The target is a Roadblock/LAMTOR2 domain-containing protein from the archaeal group Nitrososphaerota. Its binding site is a largely helical surface with neighboring loops, approached here by a 73-residue minibinder.

Target sequence: MLKQLTFKGGIKQLTCRRDLKSTLDINENIQLENKCRKLLKNDEIRFVGMINPMGNLIFGGFNKYVDLFKNNEKRRQFYMQMALEISMRKDFDDVLGKINHITTNRDNILMIAMPINNHVLLIYAKPTATAEHLIAQVNVLGFSNLRLE

Starting binder: MSILEALQDPNISKEDLVEALRRLEGKSGSHAAKLLLEWAEEASPDDRYYIGLIRIFAVQLAKKVEALERARQ

This is the structural model for those sequences.
């Protein structure tokens, strides 16, 4: 089943994809969408998305006309890769403590991947954005309080 | 057949992918292997694209595990 949400008036696109089994109830979907919408008010943020344990994007929203991937296959591969990168780092949690985020600075983009329960919150931002400030905004909004399954 | 040999079949069945990933997870203890196994167990056997993606990531992980084992000899 394919879900798609499109925002008008700033031309923000919220794309939701799921397999045949839904993992969020309606209240948690509303809370997730509201938190993502609040993050997207920061004009440094280009994209906010939530990736479930199966590597599927369950919610995503863009700020303005930014969609990095022209190919859905490459997009899905990228989300799976992000989930795997977080998972690989968990191998050292017993020694180093829990992983809180991975930040990748690229020429044209700052990317942040944050484990939230068994999901991954993915943020794309302007390359000049300060990762610590974005992470603080995520924490203030209480993404860790979502009941994700 | 070795784990890597099984995973390098681009036409691998879901069942064979799951079995190879169970062996890889058991051998490595890797959280990444556990995640790949969960993906393979939930995959539709007919979703050749998704099975193929899981296989590709599994090959890369298996090569890393093999390389680390060789470095310890």
């Amino acid at each position: 089943m394919l879900k798609q949400l499109t925002f008008k008036g700033g031309i923000k696109q919220l794309t939701c994809r799921r397999d045949l089994k839904s993992t969020l109830d309606i209240n948690e979907n509303i809370q997730l969408e509201n938190k993502c919408r609040k993050l997207l008010k920061n004009d440094e943020i280009r994209f906010v998305g939530m990736i479930n344990p199966m590597g599927n994007l369950i919610f995503g929203g863009f700020n303005k006309y930014v969609d990095l991937f022209k190919n859905n296959e490459k997009r899905r591969q990228f989300y799976m890769q992000m989930a795997l990168e977080i998972s690989m780092r968990k191998d050292f949690d017993d020694v180093l403590g829990k992983i809180n985020h991975i930040t990748t600075n690229r020429d044209n983009i700052l990317m942040i991947a944050m484990p939230i329960n068994n999901h991954v919150l993915l943020i794309y931002a302007k390359p000049t954005a300060t990762a610590e400030h974005l992470i603080a905004q995520v924490n203030v909004l209480g993404f860790s309080n979502l009941r994700l399954e | 057949m070795s784990i890597l040999e099984a995973l390098q079949d681009p036409n691998i069945s879901k069942e064979d992918l799951v079995e190879a990933l169970r062996r890889l997870e058991g051998k490595s203890g890797s959280h990444a292997a556990k995640l790949l196994l969960e993906w393979a167990e939930e995959a539709s056997p007919d979703d050749r694209y998704y099975i193929g993606l899981i296989r590709i990531f599994a090959v890369q992980l298996a090569k890393k595990v093999e390389a680390l084992e060789r470095a310890r000899q």

On the target, the site ran from Asn72 to Asp91, with nonpolar Met80, Ala83, Leu84 and Met88 set among polar and charged residues. Loops added Lys21, Pro53, Met54 and Asn56. The binder met this surface mainly with its third and fourth helices.

All structures and outcomes here were computed, and none was measured in an experiment. Each design made substitutions in the best binder so far, the incumbent, and was compared with it.

## Design 1: Ser30Thr + Lys64Met

The binder's Ser30, in a loop, grazed target Asp91, while Lys64 on helix 4 grazed target Met88. Following Ser30Thr + Lys64Met, the complex was predicted to be less stable, and the starting binder remained the incumbent.

Thr30 packed against Asp91, but Met64 found no steady partner. The binder's Trp39 also lost its packing on target Ala83 and Leu84, which may have outweighed the small gain.

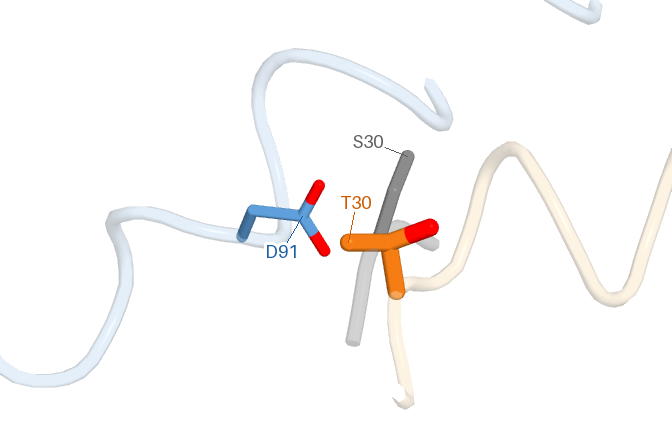
Ser30Thr near target Asp91, with the old side chain in gray, the new one in orange and target residues in blue. Each close-up shows one of several predicted models, with close polar atoms joined by dashes; the text goes by what most predictions agree on, which may be fewer bonds.

## Design 2: Ala32Gly + Leu53Ile

Ala32 on binder helix 3 rested on target Met88, and Leu53 on helix 4 lay against target Gln77 and Met80. With Ala32Gly + Leu53Ile in place, predicted binding rose, and both substitutions were carried forward.

Ile53 kept the same partners, while Gly32 lightly touched the target from Leu84 to Asp91. Target Ser87 gained packing from binder Leu35, and Asp91 a hydrogen bond from binder Ser30. Removing a methyl group may have let helix 3 settle closer, though neither substitution was tested alone.

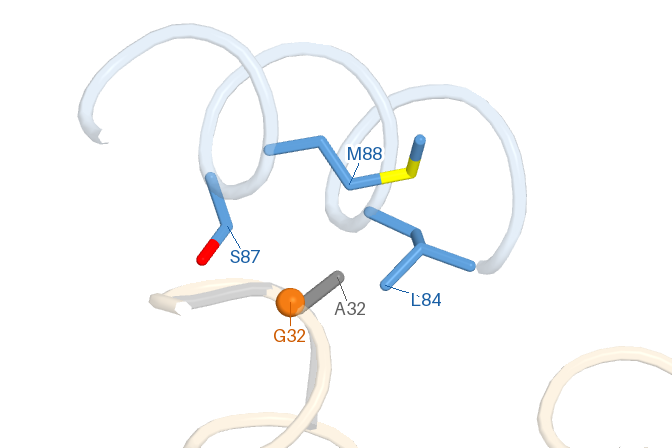
Ala32Gly beside target Leu84, Ser87 and Met88.

## Design 3: Leu35Ile + Asp47Leu

Leu35 on binder helix 3 covered target Ala83, Leu84 and Ser87, whereas the loop residue Asp47 had no steady contact. This variant showed much poorer predicted binding and was dropped.

Ile35 reached only Ser87, Leu47 found no partner, and binder His31 lost its backbone hydrogen bond to Ser87. Isoleucine branches nearer the backbone than leucine and may have fitted this patch poorly.

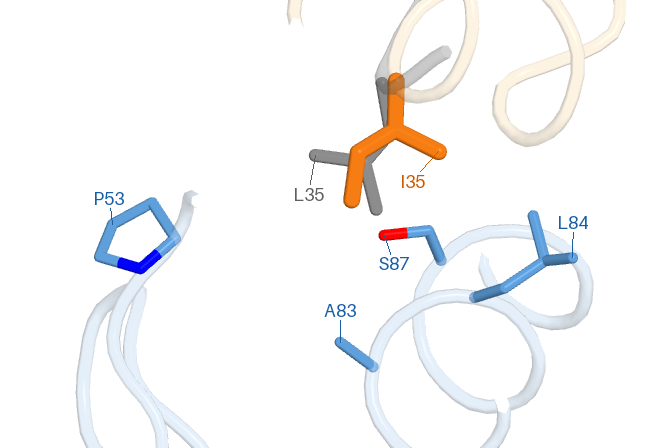
Leu35Ile with target Pro53, Ala83, Leu84 and Ser87.

## Design 4: His31Phe + Leu35Ser

The binder's His31, on helix 3, packed on target Lys90 and hydrogen-bonded to Asp91, while its backbone bonded to Ser87 and Asp91. Leu35 covered the neighboring Ala83 and Leu84. Against the incumbent, the pair was predicted to be worse.

Phe31 retained only the backbone bond to Asp91. Ser35 hydrogen-bonded to Ser87 but gave up leucine's packing. Both positions plausibly suffered, one losing a polar ring and the other its hydrophobic bulk.

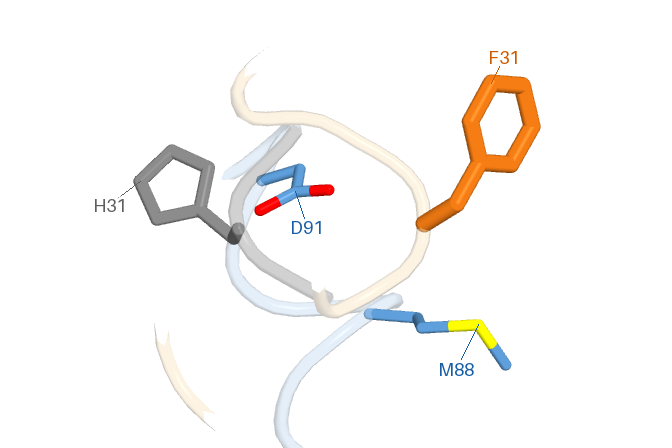
His31Phe near target Met88 and Asp91, with the old binder laid onto the new pose.

## Design 5: Tyr49Phe + Tyr50Val

On binder helix 4, Tyr49 packed on target Glu73 and hydrogen-bonded to its backbone. Tyr50 bonded to the backbone of target Met54 and lay against Arg76 and Met80. Following both substitutions, the modelled complex was about equally stable, so the incumbent stayed.

Phe49 packed on Glu73 and Arg76, while Val50 only brushed Arg76. Both hydrogen bonds were gone, and the contacts do not readily explain why that cost so little.

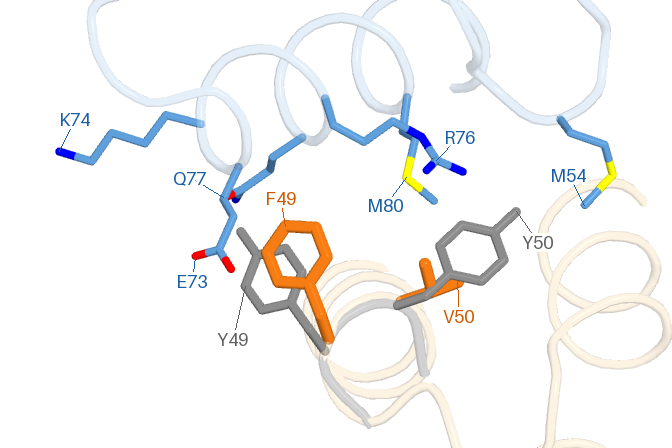
Tyr49Phe + Tyr50Val among target Met54, Glu73, Arg76 and Met80.

## Design 6: Trp39Tyr

Trp39 on binder helix 3 hydrogen-bonded to the backbone of target Pro53 and packed on Met54, Met80 and Ala83. With Trp39Tyr in place, predicted binding fell sharply.

The variant could not be placed reliably on the target. Tryptophan's broad double ring and NH donor probably joined the target's loop and helix in a way that tyrosine could not.

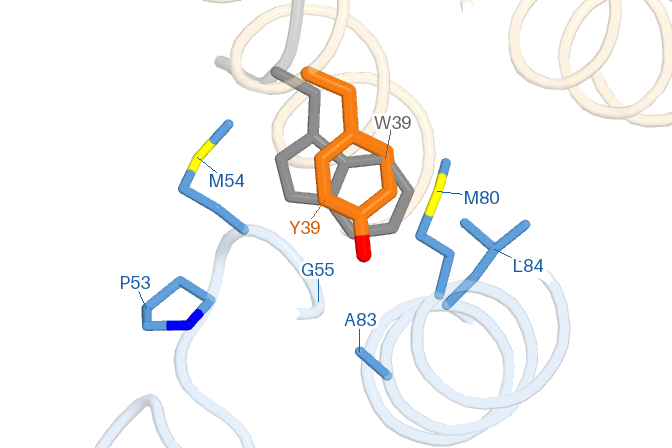
Trp39Tyr with target Pro53, Met54, Met80 and Ala83.

## Design 7: Tyr49Arg + Phe57Val

The binder's Tyr49 sat on target Glu73, and Phe57, farther along helix 4, covered target Gln81 and Leu84. The Tyr49Arg + Phe57Val variant showed poorer predicted binding.

Arg49 formed a salt bridge with Glu73, but Val57 reached only Gln81. Uncovering Leu84 may have cost more than the charge pair returned, although the two effects cannot be separated.

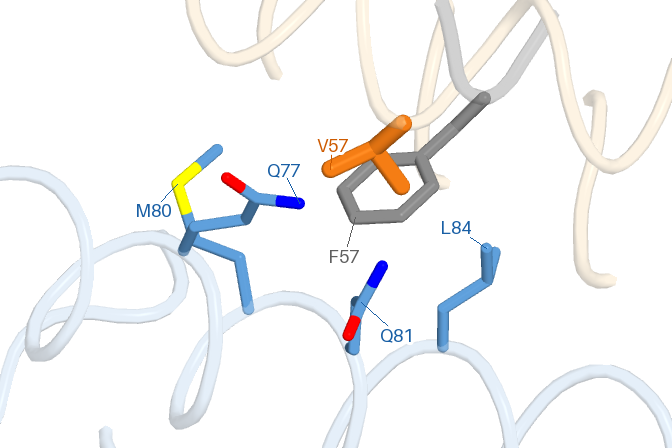
Phe57Val facing target Gln77, Met80, Gln81 and Leu84.

## Design 8: Ile53Gln

The binder's Ile53 packed on target Gln77 and Met80. Compared with the incumbent, Ile53Gln came out worse in the prediction.

Gln53 held Met80 but lost Gln77, and binder Tyr49 lost its hydrogen bond to target Glu73. A flexible, polar side chain probably filled this space less well than a compact hydrophobic one.

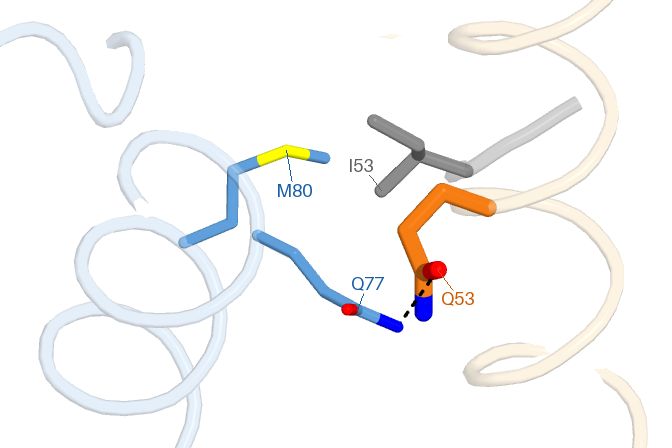
Ile53Gln against target Gln77 and Met80.

## Design 9: Ile54Glu + Phe57Tyr

Ile54 on binder helix 4 only skimmed target Met80, while Phe57 lay on Gln81 and Leu84. Following this pair, the complex was predicted to be far less stable.

Glu54 packed on Leu84, Tyr57 moved to Leu84 and Met88, and binder Ile53 lost target Met80. A carboxylate against a hydrophobic patch is costly to strip of water, which may explain part of the decline.

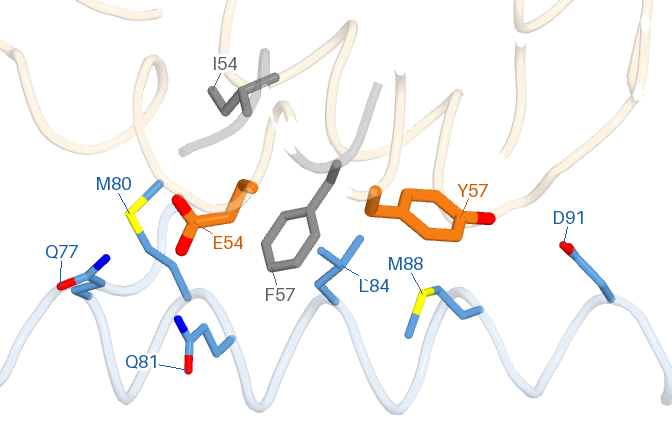
Ile54Glu + Phe57Tyr near target Met80, Gln81, Leu84 and Met88, with the old binder laid onto the new pose.

## Design 10: Gly32Pro + Ile53Gln

The binder's Gly32 lay close to target Leu84, Ser87, Met88 and Asp91, and Ile53 packed on Gln77 and Met80. With both replaced, predicted binding fell steeply.

No dependable pose emerged. Ile53Gln alone had been less damaging, so proline probably added to the harm, perhaps by crowding the target or distorting helix 3.

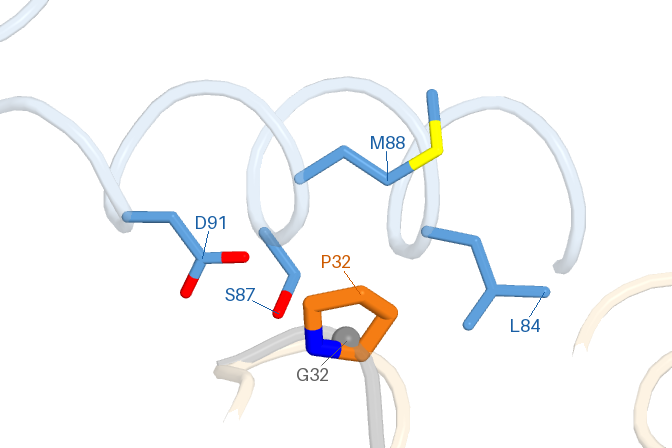
Gly32Pro beside target Leu84, Ser87, Met88 and Asp91.

## Design 11: Leu35Ile + Asp47Phe

Binder Leu35 still covered target Ala83, Leu84 and Ser87, and Asp47 still lacked a steady partner. The variant showed far poorer predicted binding.

As in design 3, Ile35 kept only Ser87, and the new residue at 47 made no lasting contact. The repeat casts suspicion on isoleucine, but both designs also replaced the loop's aspartate with a hydrophobic residue.

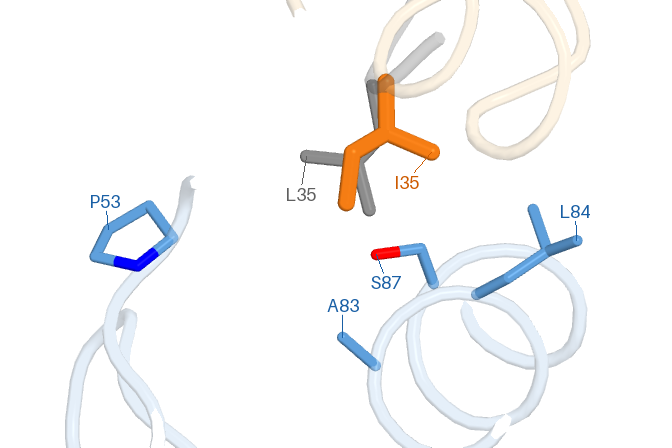
Leu35Ile facing target Pro53, Ala83, Leu84 and Ser87.

## Design 12: Phe57Tyr

Here the only change was a hydroxyl added to binder Phe57, the ring on target Gln81 and Leu84. The prediction placed it below the incumbent.

Tyr57 kept both partners and added Gln77, but its hydroxyl made no hydrogen bond to the target, a possible penalty. The smaller decline than in design 9 suggests that Glu54 had done harm of its own there.

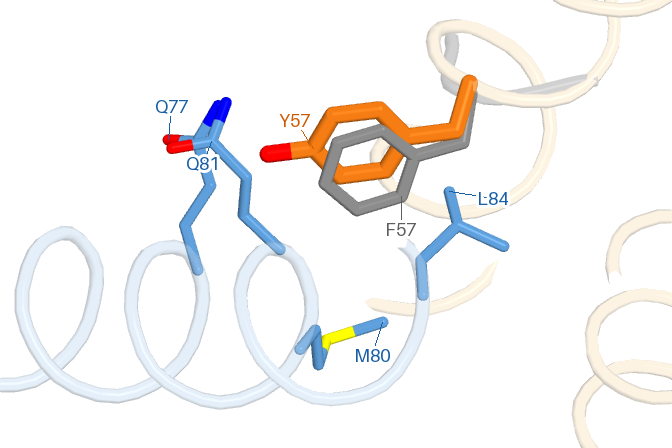
Phe57Tyr against target Gln77, Met80, Gln81 and Leu84.

## Design 13: Glu42Asn + Ile54Ala

Glu42 on binder helix 3 packed on target Met54, and the binder's own Ile54 grazed target Met80. Following Glu42Asn + Ile54Ala, the modelled complex was more stable, and this became the incumbent.

Both new residues kept the old contacts. Elsewhere, binder Leu35 gained target Pro53 and Trp39 regained Leu84. The smaller side chains may have let these larger neighbors seat better, though neither can take sole credit.

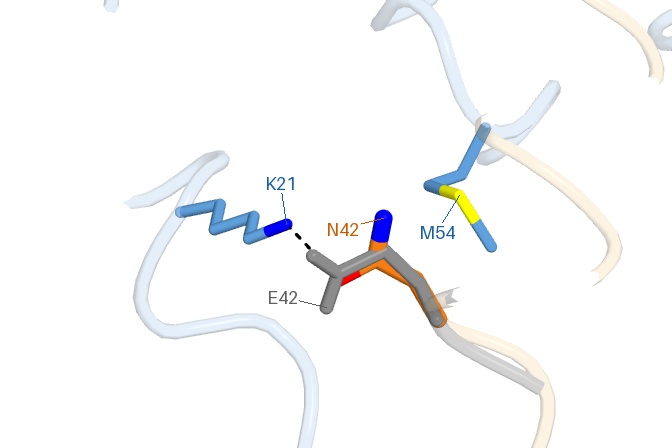
Glu42Asn near target Lys21 and Met54.

## Design 14: Asn42Tyr

The binder's new Asn42 rested on target Met54. With Asn42Tyr in place, predicted binding dropped a long way.

Tyr42 still touched Met54, but binder Tyr49 lost target Glu73 and His31 lost its backbone bond to Ser87. Changes at both ends of the site suggest that the bulky ring nudged the whole binder.

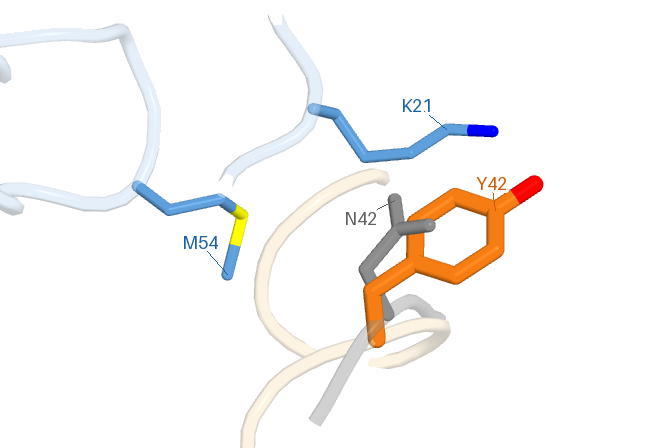
Asn42Tyr near target Lys21 and Met54.

## Design 15: Tyr50Leu

Binder Tyr50 packed on target Met54 and Met80 and hydrogen-bonded to the Met54 backbone. The Tyr50Leu variant showed much poorer predicted binding.

Leu50 only brushed the two methionines, and the pose shifted, breaking a salt bridge that binder Asp47 had by then formed with target Arg76. Tyrosine seems to have steadied this incumbent. Yet valine had been tolerated alongside Phe49 in design 5, so the need for it may depend on its neighbors.

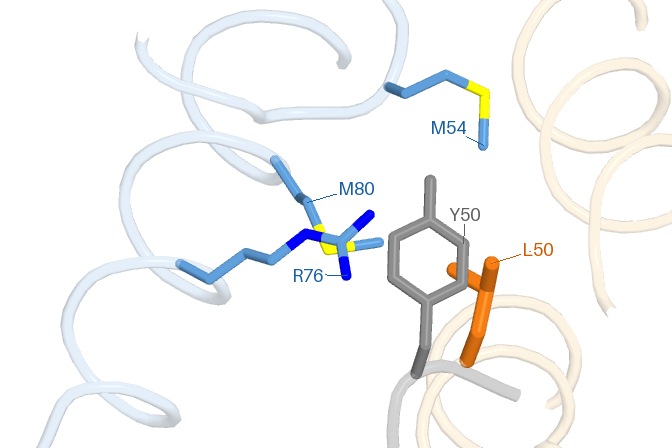
Tyr50Leu among target Met54, Arg76 and Met80.

## Design 16: Leu61Tyr

Leu61 on binder helix 4 made only glancing contact with target Met88. Set against the incumbent, Leu61Tyr was predicted to be better and was kept.

Tyr61 packed on Met88, although binder Ser30 lost its hydrogen bond to target Asp91. Aromatic rings pair well with methionine, and the longer reach probably helped.

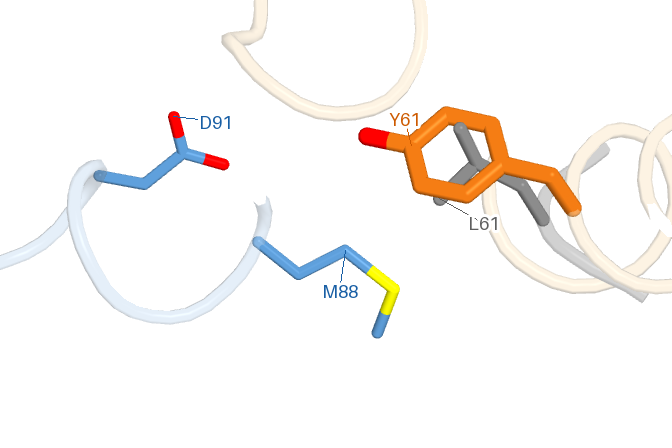
Leu61Tyr near target Met88 and Asp91.

## Design 17: Ala54Gly + Tyr61Leu

The binder's Ala54 lightly touched target Met80, and Tyr61 lay on Met88. Following Ala54Gly + Tyr61Leu, the complex was computed to be less stable.

Leu61 had no steady contact, Gly54 just grazed target Leu84, and binder Tyr49 and Tyr50 lost their hydrogen bonds to the target backbone. Undoing the previous gain probably contributed, and glycine may also have loosened helix 4.

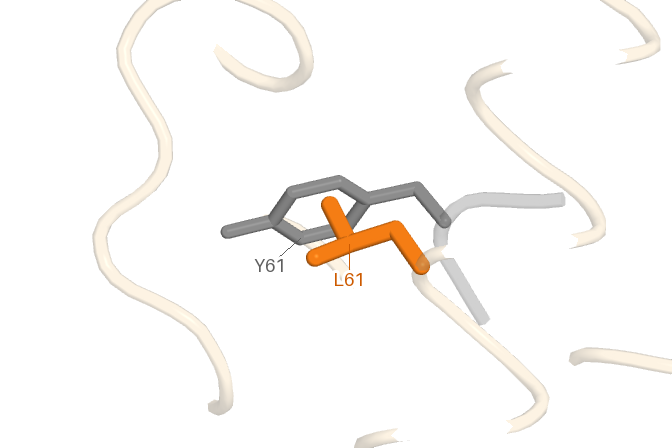
Tyr61Leu, with the old binder laid onto the new pose and no target residue close enough to draw.

## Design 18: Tyr49Glu

Binder Tyr49 packed on target Glu73 and hydrogen-bonded to its backbone. With Tyr49Glu in place, predicted binding rose, and the substitution was kept.

Glu49 still packed on Glu73 and formed a salt bridge with target Arg76. That attraction apparently outweighed both the lost hydrogen bond and the like charge of Glu73 nearby.

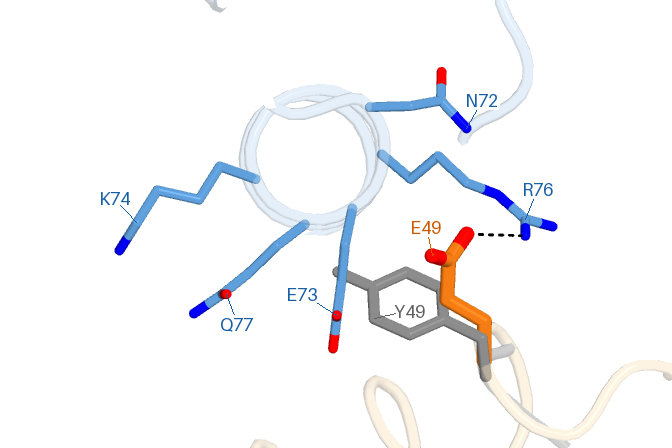
Tyr49Glu among target Glu73, Arg76 and Gln77.

## What this target wants

Design 18 was the best overall, carrying Ala32Gly + Glu42Asn + Tyr49Glu + Leu53Ile + Ile54Ala + Leu61Tyr. It was predicted to bind far better than the starting binder, with a confidently modelled interface.

Final binder: MSILEALQDPNISKEDLVEALRRLEGKSGSHGAKLLLEWAENASPDDREYIGIARIFAVQYAKKVEALERARQ

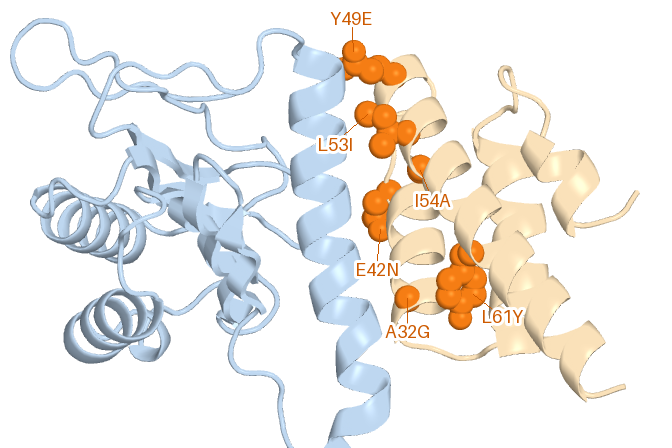
The final complex, with the target in pale blue, the binder in pale orange and the side chains that differ from the start as orange spheres.

The predictions favored a hydrophobic center over target Met54, Met80, Ala83 and Leu84. On the binder, that meant tryptophan at 39, leucines at 35 and 36, isoleucine at 53 and phenylalanine at 57. Trp39 and, in the later designs, Tyr50 combined packing with hydrogen bonds to the target's loop backbone.

At one end of the site, the acidic Asp47 and Glu49 paired with target Arg76. At the other, binder His31 held target Ser87, Lys90 and Asp91. Tyrosine at binder position 61 was also favored, though its packing on target Met88 was not among the final model's main contacts. Small residues suited binder positions 32, 42 and 54, on evidence mostly from paired substitutions.

The predictions argued against tyrosine at 39, 42 or 57, glutamine at 53 and leucine at 50. Less directly, they discouraged proline at 32, a charge at 54, and isoleucine at 35 combined with a hydrophobic residue at 47.